Designing a minibinder against an excinuclease ABC subunit C domain protein

An arginine on one of the target's helices marks this site, offering a partner both a positive tip and a long aliphatic stem, with leucine, isoleucine and tyrosine nearby. The target is an excinuclease ABC subunit C domain protein from Cyanophyceae. Every structure and binding effect described here, however plausible, is a computed prediction and not a measurement.

The target sequence is: MASYPSFSVDQILSNPNAVNPWLLEAKPFTQKRELPSVAAIYFVLRADEILYSGSSINLRKRWNGSGHRISQLIVDRPLENEIQLTWLRCQGNQRLYLQNMEMALIRGLDPLLNKTFKRTKNK

The starting minibinder, 92 residues long, is: SIELYKKEVDFLKKALKESPIENPEDYESAKEPLSELFVELYKEEEKAPPEEKEEIEKLFEELDDLMNEVDDRYLFVIEQKEKKEEEEEENQ

That arginine is the target's R69. The binder's helix 3 runs past it and past the target's R62 and I57, while helix 2 meets I57 and L96. Substitutions always refer to the binder, and each candidate is built on the baseline, the best design so far.

The first candidate is Y5L+D64E+M67I. Y5, in helix 1, has no steady target contact. In helix 3, D64 hydrogen bonds to the target's S56 and the backbone of I57, and M67 rests against its Q99. With these substitutions, the binder is predicted to hold the target more firmly, and this becomes the baseline. E64 and I67 keep the same partners, and L5 stays clear. Elsewhere, the binder's E28 gains a salt bridge to R107 and its F38 reaches L98, though E57 loses its bridge to R95. The fit may have settled, but no single substitution can take the credit.

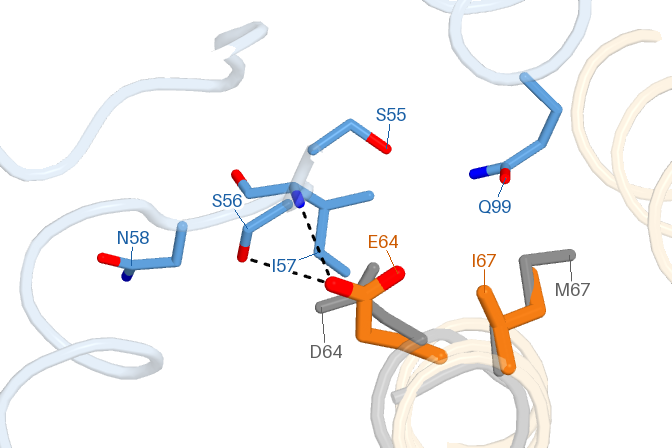
D64E+M67I near the target's S56, I57 and Q99, with old side chains gray, new ones orange and target residues blue. Here and below, any dashes link polar atoms that lie close in one sampled model; the discussion ignores those that don't recur across predictions.

Next comes E28A+F38W+L75Y. In helix 2, E28 pairs with the target's R107 and F38 covers I57 and L98; L75, in helix 3, sits among Y52, R69 and I70. The combination likely makes a much looser binder. The pose shifts: A28 loses the salt bridge, W38 moves toward the target's R95 and L96, and Y75 leaves R69 and I70 for N114 and T116. The larger rings may not fit the original arrangement.

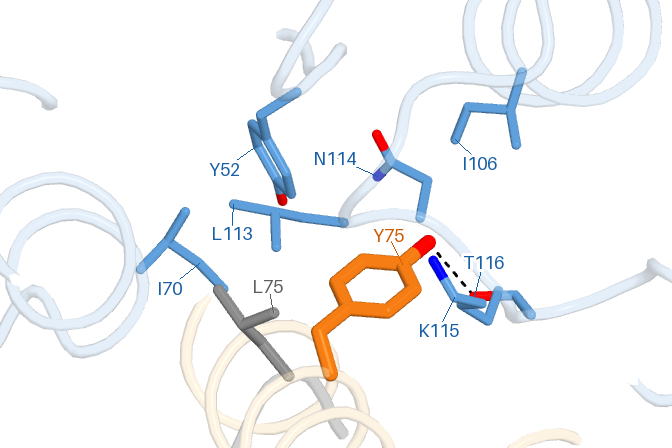
L75Y with the target's Y52, I70, N114 and T116.

In K31M+D71G+D72E, K31 of helix 2 grazes the target's Q99 and E102, D71 lies near the like-charged E102, and D72 bridges to R62 while hydrogen bonding to the R69 backbone. Here the predicted binding deteriorates sharply. The model cannot place this binder reliably, so there are no contacts to read. A helix-weakening glycine, an overlong acid at 72 and the lost lysine are all suspects.

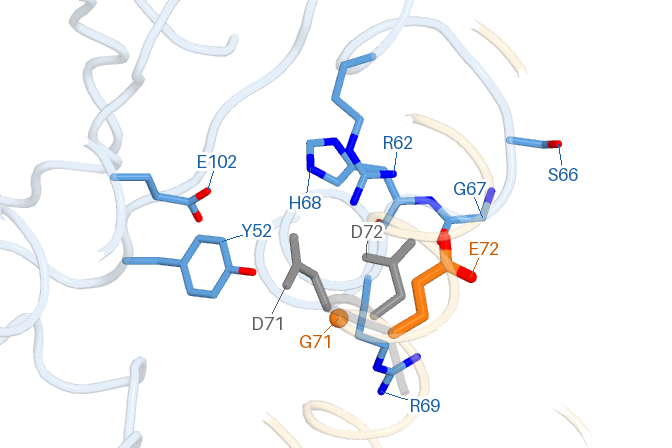
D71G+D72E laid onto the baseline pose, near the target's R62, R69 and E102.

E79R reverses a charge on helix 3, where E79 forms a salt bridge with the target's R69 and leans on L73. The binder bearing it is expected to engage less tightly than the baseline. R79 turns to the target's D76, L113 and the L73 backbone. Its new salt bridge apparently does not repay the loss of the one to R69.

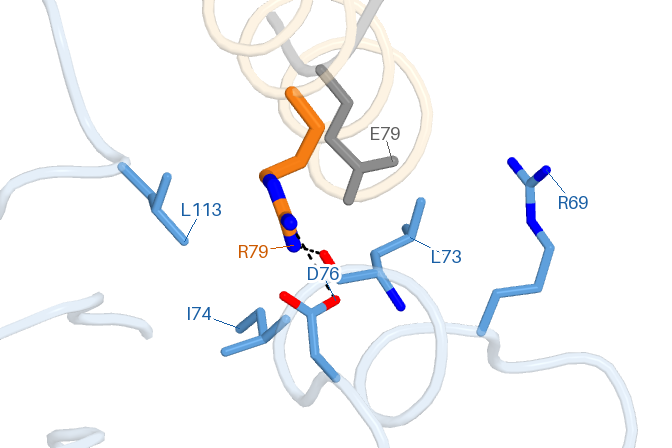
E79R among the target's R69, L73, D76 and L113.

E61K+F76L+E79Y alters helix 3, where E61 brushes the target's K61, F76 lies against R69 and E79 pairs with that same arginine. The modelled binder holds the target far less firmly, and its position is too uncertain to interpret. Removing acids that face basic residues, and setting lysine opposite lysine, plausibly spoils the charge match.

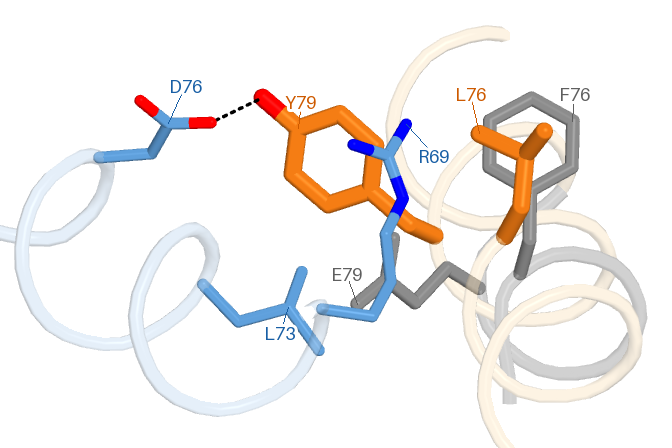
F76L+E79Y near the target's R69, L73 and D76.

K31Q changes only the lysine that makes glancing contact with the target's Q99 and E102. This likely makes the binder far looser than the baseline. Q31 hydrogen bonds to Q99, while the binder's F38 loses L98, which hardly explains so large a drop. My inference is that the positive charge matters, perhaps by offsetting the repulsion between the binder's D71 and the target's E102. The earlier candidate containing K31M also lacks that charge.

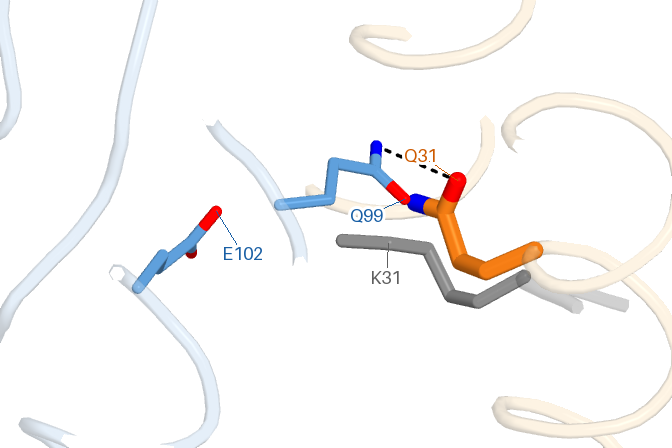
K31Q beside the target's Q99 and E102.

I78V trims a helix 3 side chain that touches the target's K115. In the prediction, binding holds steady, and the baseline stays. V78 meets both L113 and K115, and the binder's E82 picks up a salt bridge to K115. This position seems able to spare a methyl group.

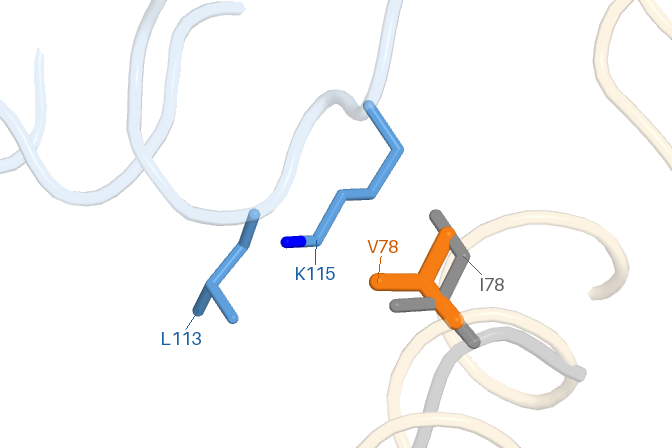
I78V next to the target's L113 and K115.

With E28L+V39I+E64W, the residues replaced are the partner of the target's R107, a helix 2 valine that skims L96, and the acid bonded to S56 and the I57 backbone. This binder is predicted to engage less tightly. L28 finds the target's F117, I39 still only skims L96, and W64 spreads over S56, I57 and L98, which the binder's F38 gives up in the case of the latter two. Trading polar bonds for bulk probably costs more than it returns.

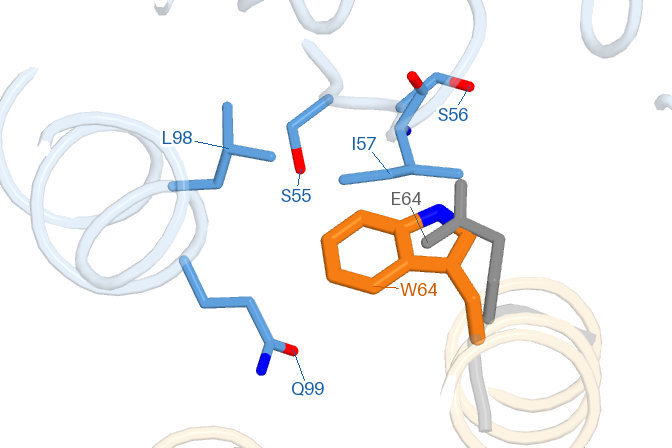
E64W against the target's S56, I57 and L98.

The next candidate is Y27R+Y42F+E79I. In helix 2, Y27 touches the target's M103 and Y42 lies on R95 and L96; E79 pairs with R69. The computed hold on the target is much weaker. R27 gains a salt bridge to E102, but F42 keeps only L96 and I79 only L73. Losing the bridge to R69 probably contributes, as with E79R, though the substitutions cannot be separated.

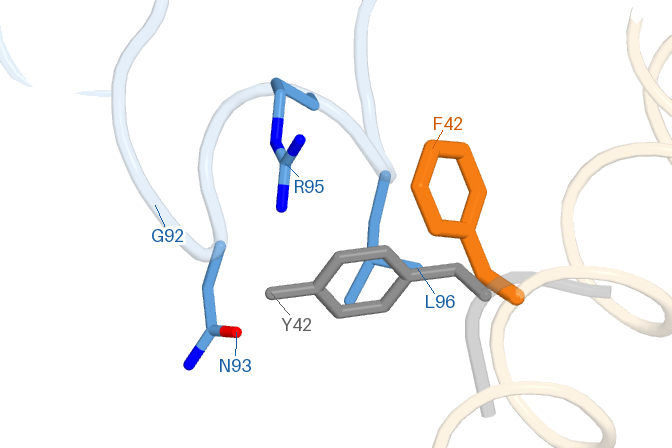
Y42F near the target's N93, R95 and L96.

E28W+K43D+L75Y replaces the partner of the target's R107, a helix 2 lysine at the edge of L96, and the leucine among Y52, R69 and I70. It likely gives a far looser binder. No dependable binding arrangement emerges. L75Y has now appeared in two large predicted losses, but both also remove E28, so the cause remains open.

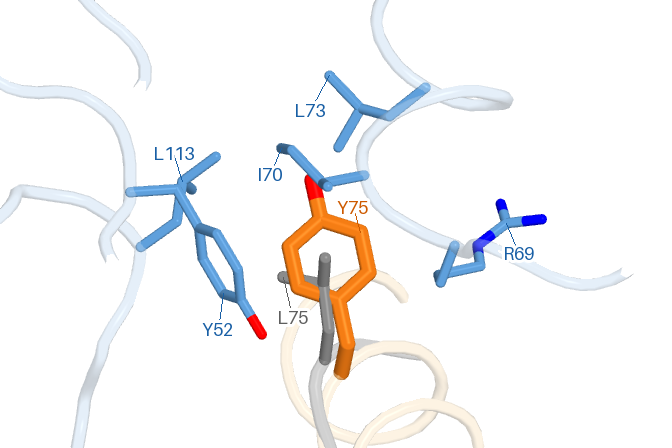
L75Y laid onto the baseline pose, among the target's Y52, R69, I70 and L73.

P24Y+K43T+L75F changes K43 and L75 again, along with P24, which sits in helix 2 against the target's T116 and F117. Predicted binding deteriorates badly. The pose shifts, with Y24 moving to the target's M103, I106 and K115, T43 out of contact, and E64 losing its bond to the I57 backbone. F75 keeps the leucine's partners and adds L73 and L113, so touching more is not enough. Aromatic bulk at 24 or 75 may lever the binder out of register.

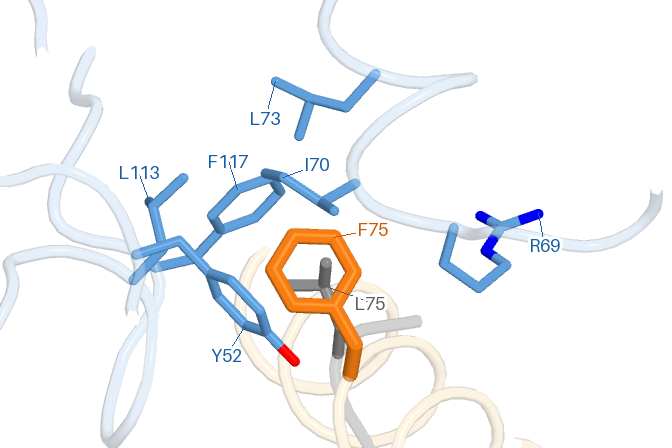
L75F among the target's Y52, R69, I70, L73 and L113.

E61D+I78L+E79D is chemically conservative, affecting the residues near the target's K61, K115 and R69, respectively. The binder is expected to engage less tightly than the baseline. D61 falls out of contact, L78 only brushes its target neighbours, and D79 pairs with R77 instead of R69. Aspartate keeps the charge but may lack the necessary reach.

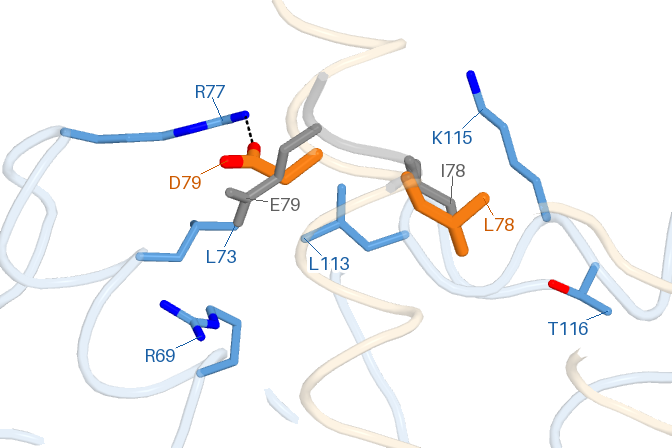
I78L+E79D near the target's R69, L73, R77 and K115.

In F38R+E40K+I78M, F38 covers the target's I57 and L98, E40 of helix 2 has no lasting contact, and I78 touches K115. With these, the binder is predicted to hold the target more firmly, and all three are carried forward. R38 still lies on I57, presumably through its aliphatic stem, K40 stays clear, and M78 moves to T116. The binder's K31 settles against Q99, while I67 leaves it and E64 loses its bond to S56. These contacts do not clearly explain the gain or assign it to one substitution.

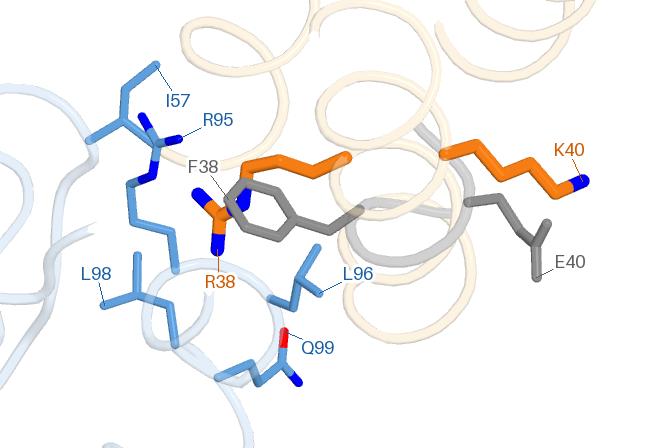
F38R+E40K near the target's I57, L96, L98 and Q99.

P24I+E25K+Y74E takes on P24 and helix 3's Y74, both now just grazing the target's T116, plus E25, which makes no steady contact. This likely loosens binding relative to the new baseline. E74 hydrogen bonds to T116 and touches F117, while I24 and K25 stay off the target. The contacts leave the loss unexplained; replacing proline could disturb helix 2 locally.

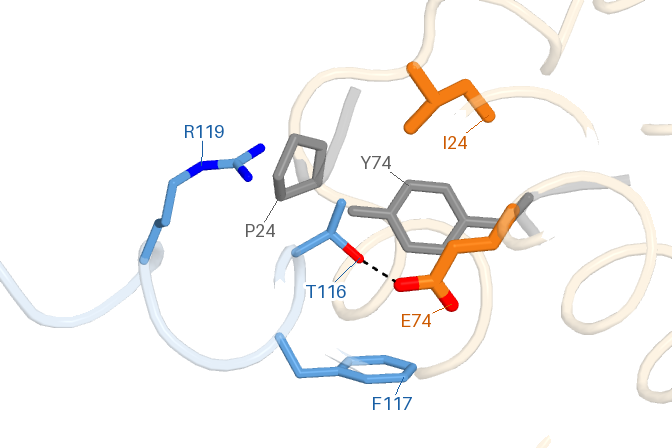
P24I+Y74E near the target's T116, F117 and R119.

F60L shrinks a helix 3 residue that presses on the target's I57. Predicted binding improves, and this becomes the baseline. L60 makes only light contact with I57, but the binder's R38 now reaches L98 and its K43 rests on L96. The smaller side chain may let helix 2 seat better on this hydrophobic patch.

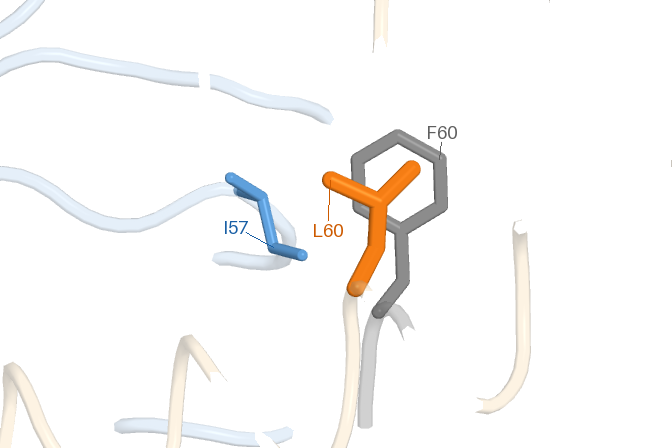
F60L beside the target's I57.

S29N+S35A+Y42F lies wholly in helix 2. S29 has no steady partner, S35 touches the target's Q99, and Y42 covers I57, R95 and L96. The modelled binder engages about as tightly as the baseline, which stays. N29 remains clear, and A35 and F42 keep the same partners. The hydroxyls appear dispensable here, hinting that Y42F was not the main trouble in its earlier combination.

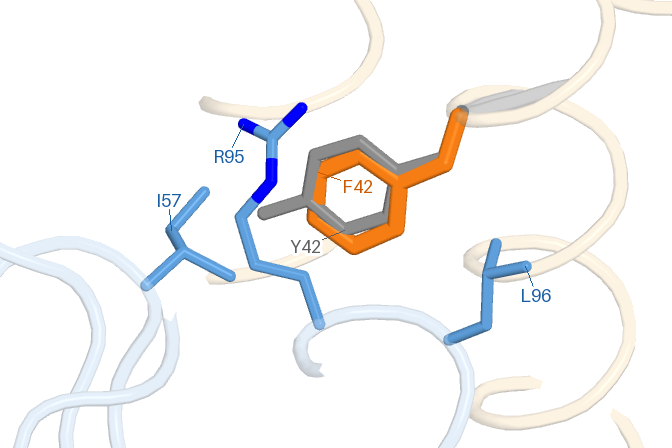
Y42F against the target's I57, R95 and L96.

F76K replaces the ring lying along the target's R69. The binder is predicted to hold on about as firmly, and the substitution is not kept. K76 still rests on R69 despite the like charge, suggesting that an aliphatic stem can stand in for the ring.

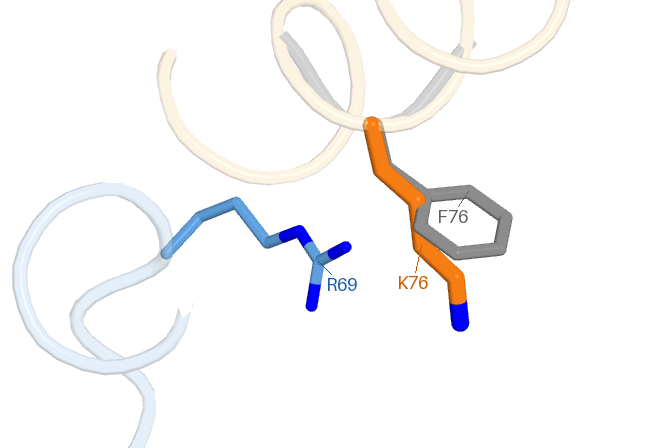
F76K alongside the target's R69.

L4E changes a helix 1 residue with no steady target contact. It likely leaves the binder neither tighter nor looser, and the baseline stands. E4 also stays away from the interface, so little effect is unsurprising.

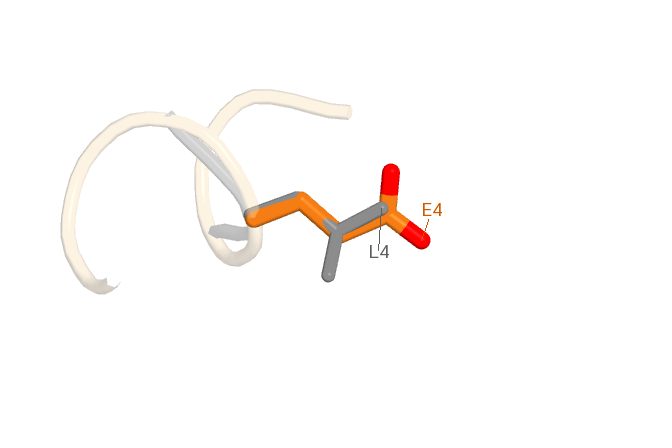
L4E, with no target residue close enough to be drawn.

E79W puts a large ring in place of the acid that pairs with the target's R69 and touches L73. Binding deteriorates in the prediction. W79 lies on L73 and R77, but the salt bridge is gone and the binder's L75 also loses R69. As with the other replacements here, nothing seems to make up for glutamate's pairing with that arginine.

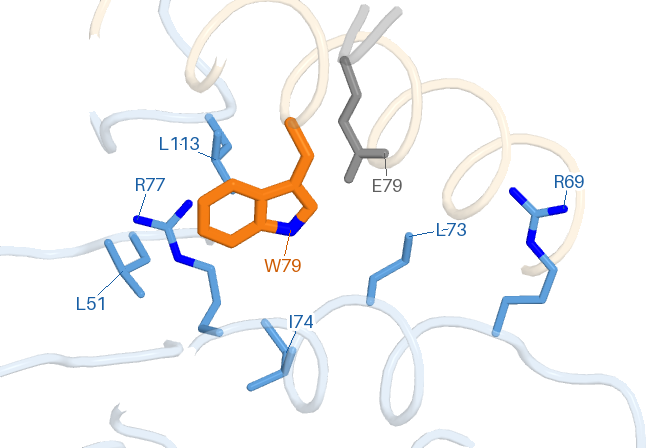
E79W among the target's R69, L73 and R77.

The best design overall is the baseline established by F60L, carrying Y5L+F38R+E40K+F60L+D64E+M67I+I78M. It is predicted to bind far better than the start, and its interface is modelled with confidence.

Its sequence is: SIELLKKEVDFLKKALKESPIENPEDYESAKEPLSELRVKLYKEEEKAPPEEKEEIEKLLEELEDLINEVDDRYLFVMEQKEKKEEEEEENQ

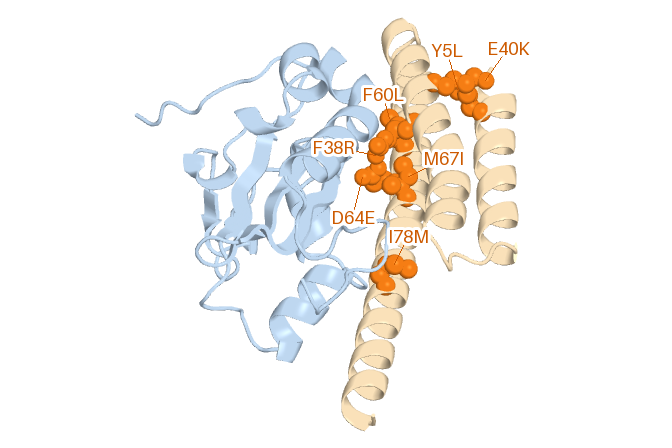
The final complex, with the target pale blue, the binder pale orange and side chains that differ from the start as orange spheres.

The predictions favor a binder whose helix 3 answers the target's basic residues with acids: E79 for R69, D72 for R62 and the R69 backbone, and E61 for K61. Glutamate at 79 is the best supported, since every candidate replacing it fares worse. The binder's N68 and E64 add hydrogen bonds to R62 and the I57 backbone. Leucine at 75 fits among the target's Y52, R69, I70 and L73; aromatics there accompany large predicted losses, though never as lone substitutions.

On helix 2, the predictions favor lysine at 31, near the target's Q99 and E102, and nonpolar surface over I57, L96 and L98. That comes from V39, a ring at 42 and the stems of R38 and K43, with leucine preferred to phenylalanine at nearby position 60. Positions 4, 29, 35, 76 and 78 tolerate some change. The things to avoid are neutralizing K31, giving up the salt bridge to the target's R69, and adding bulky rings simply to touch more of the target.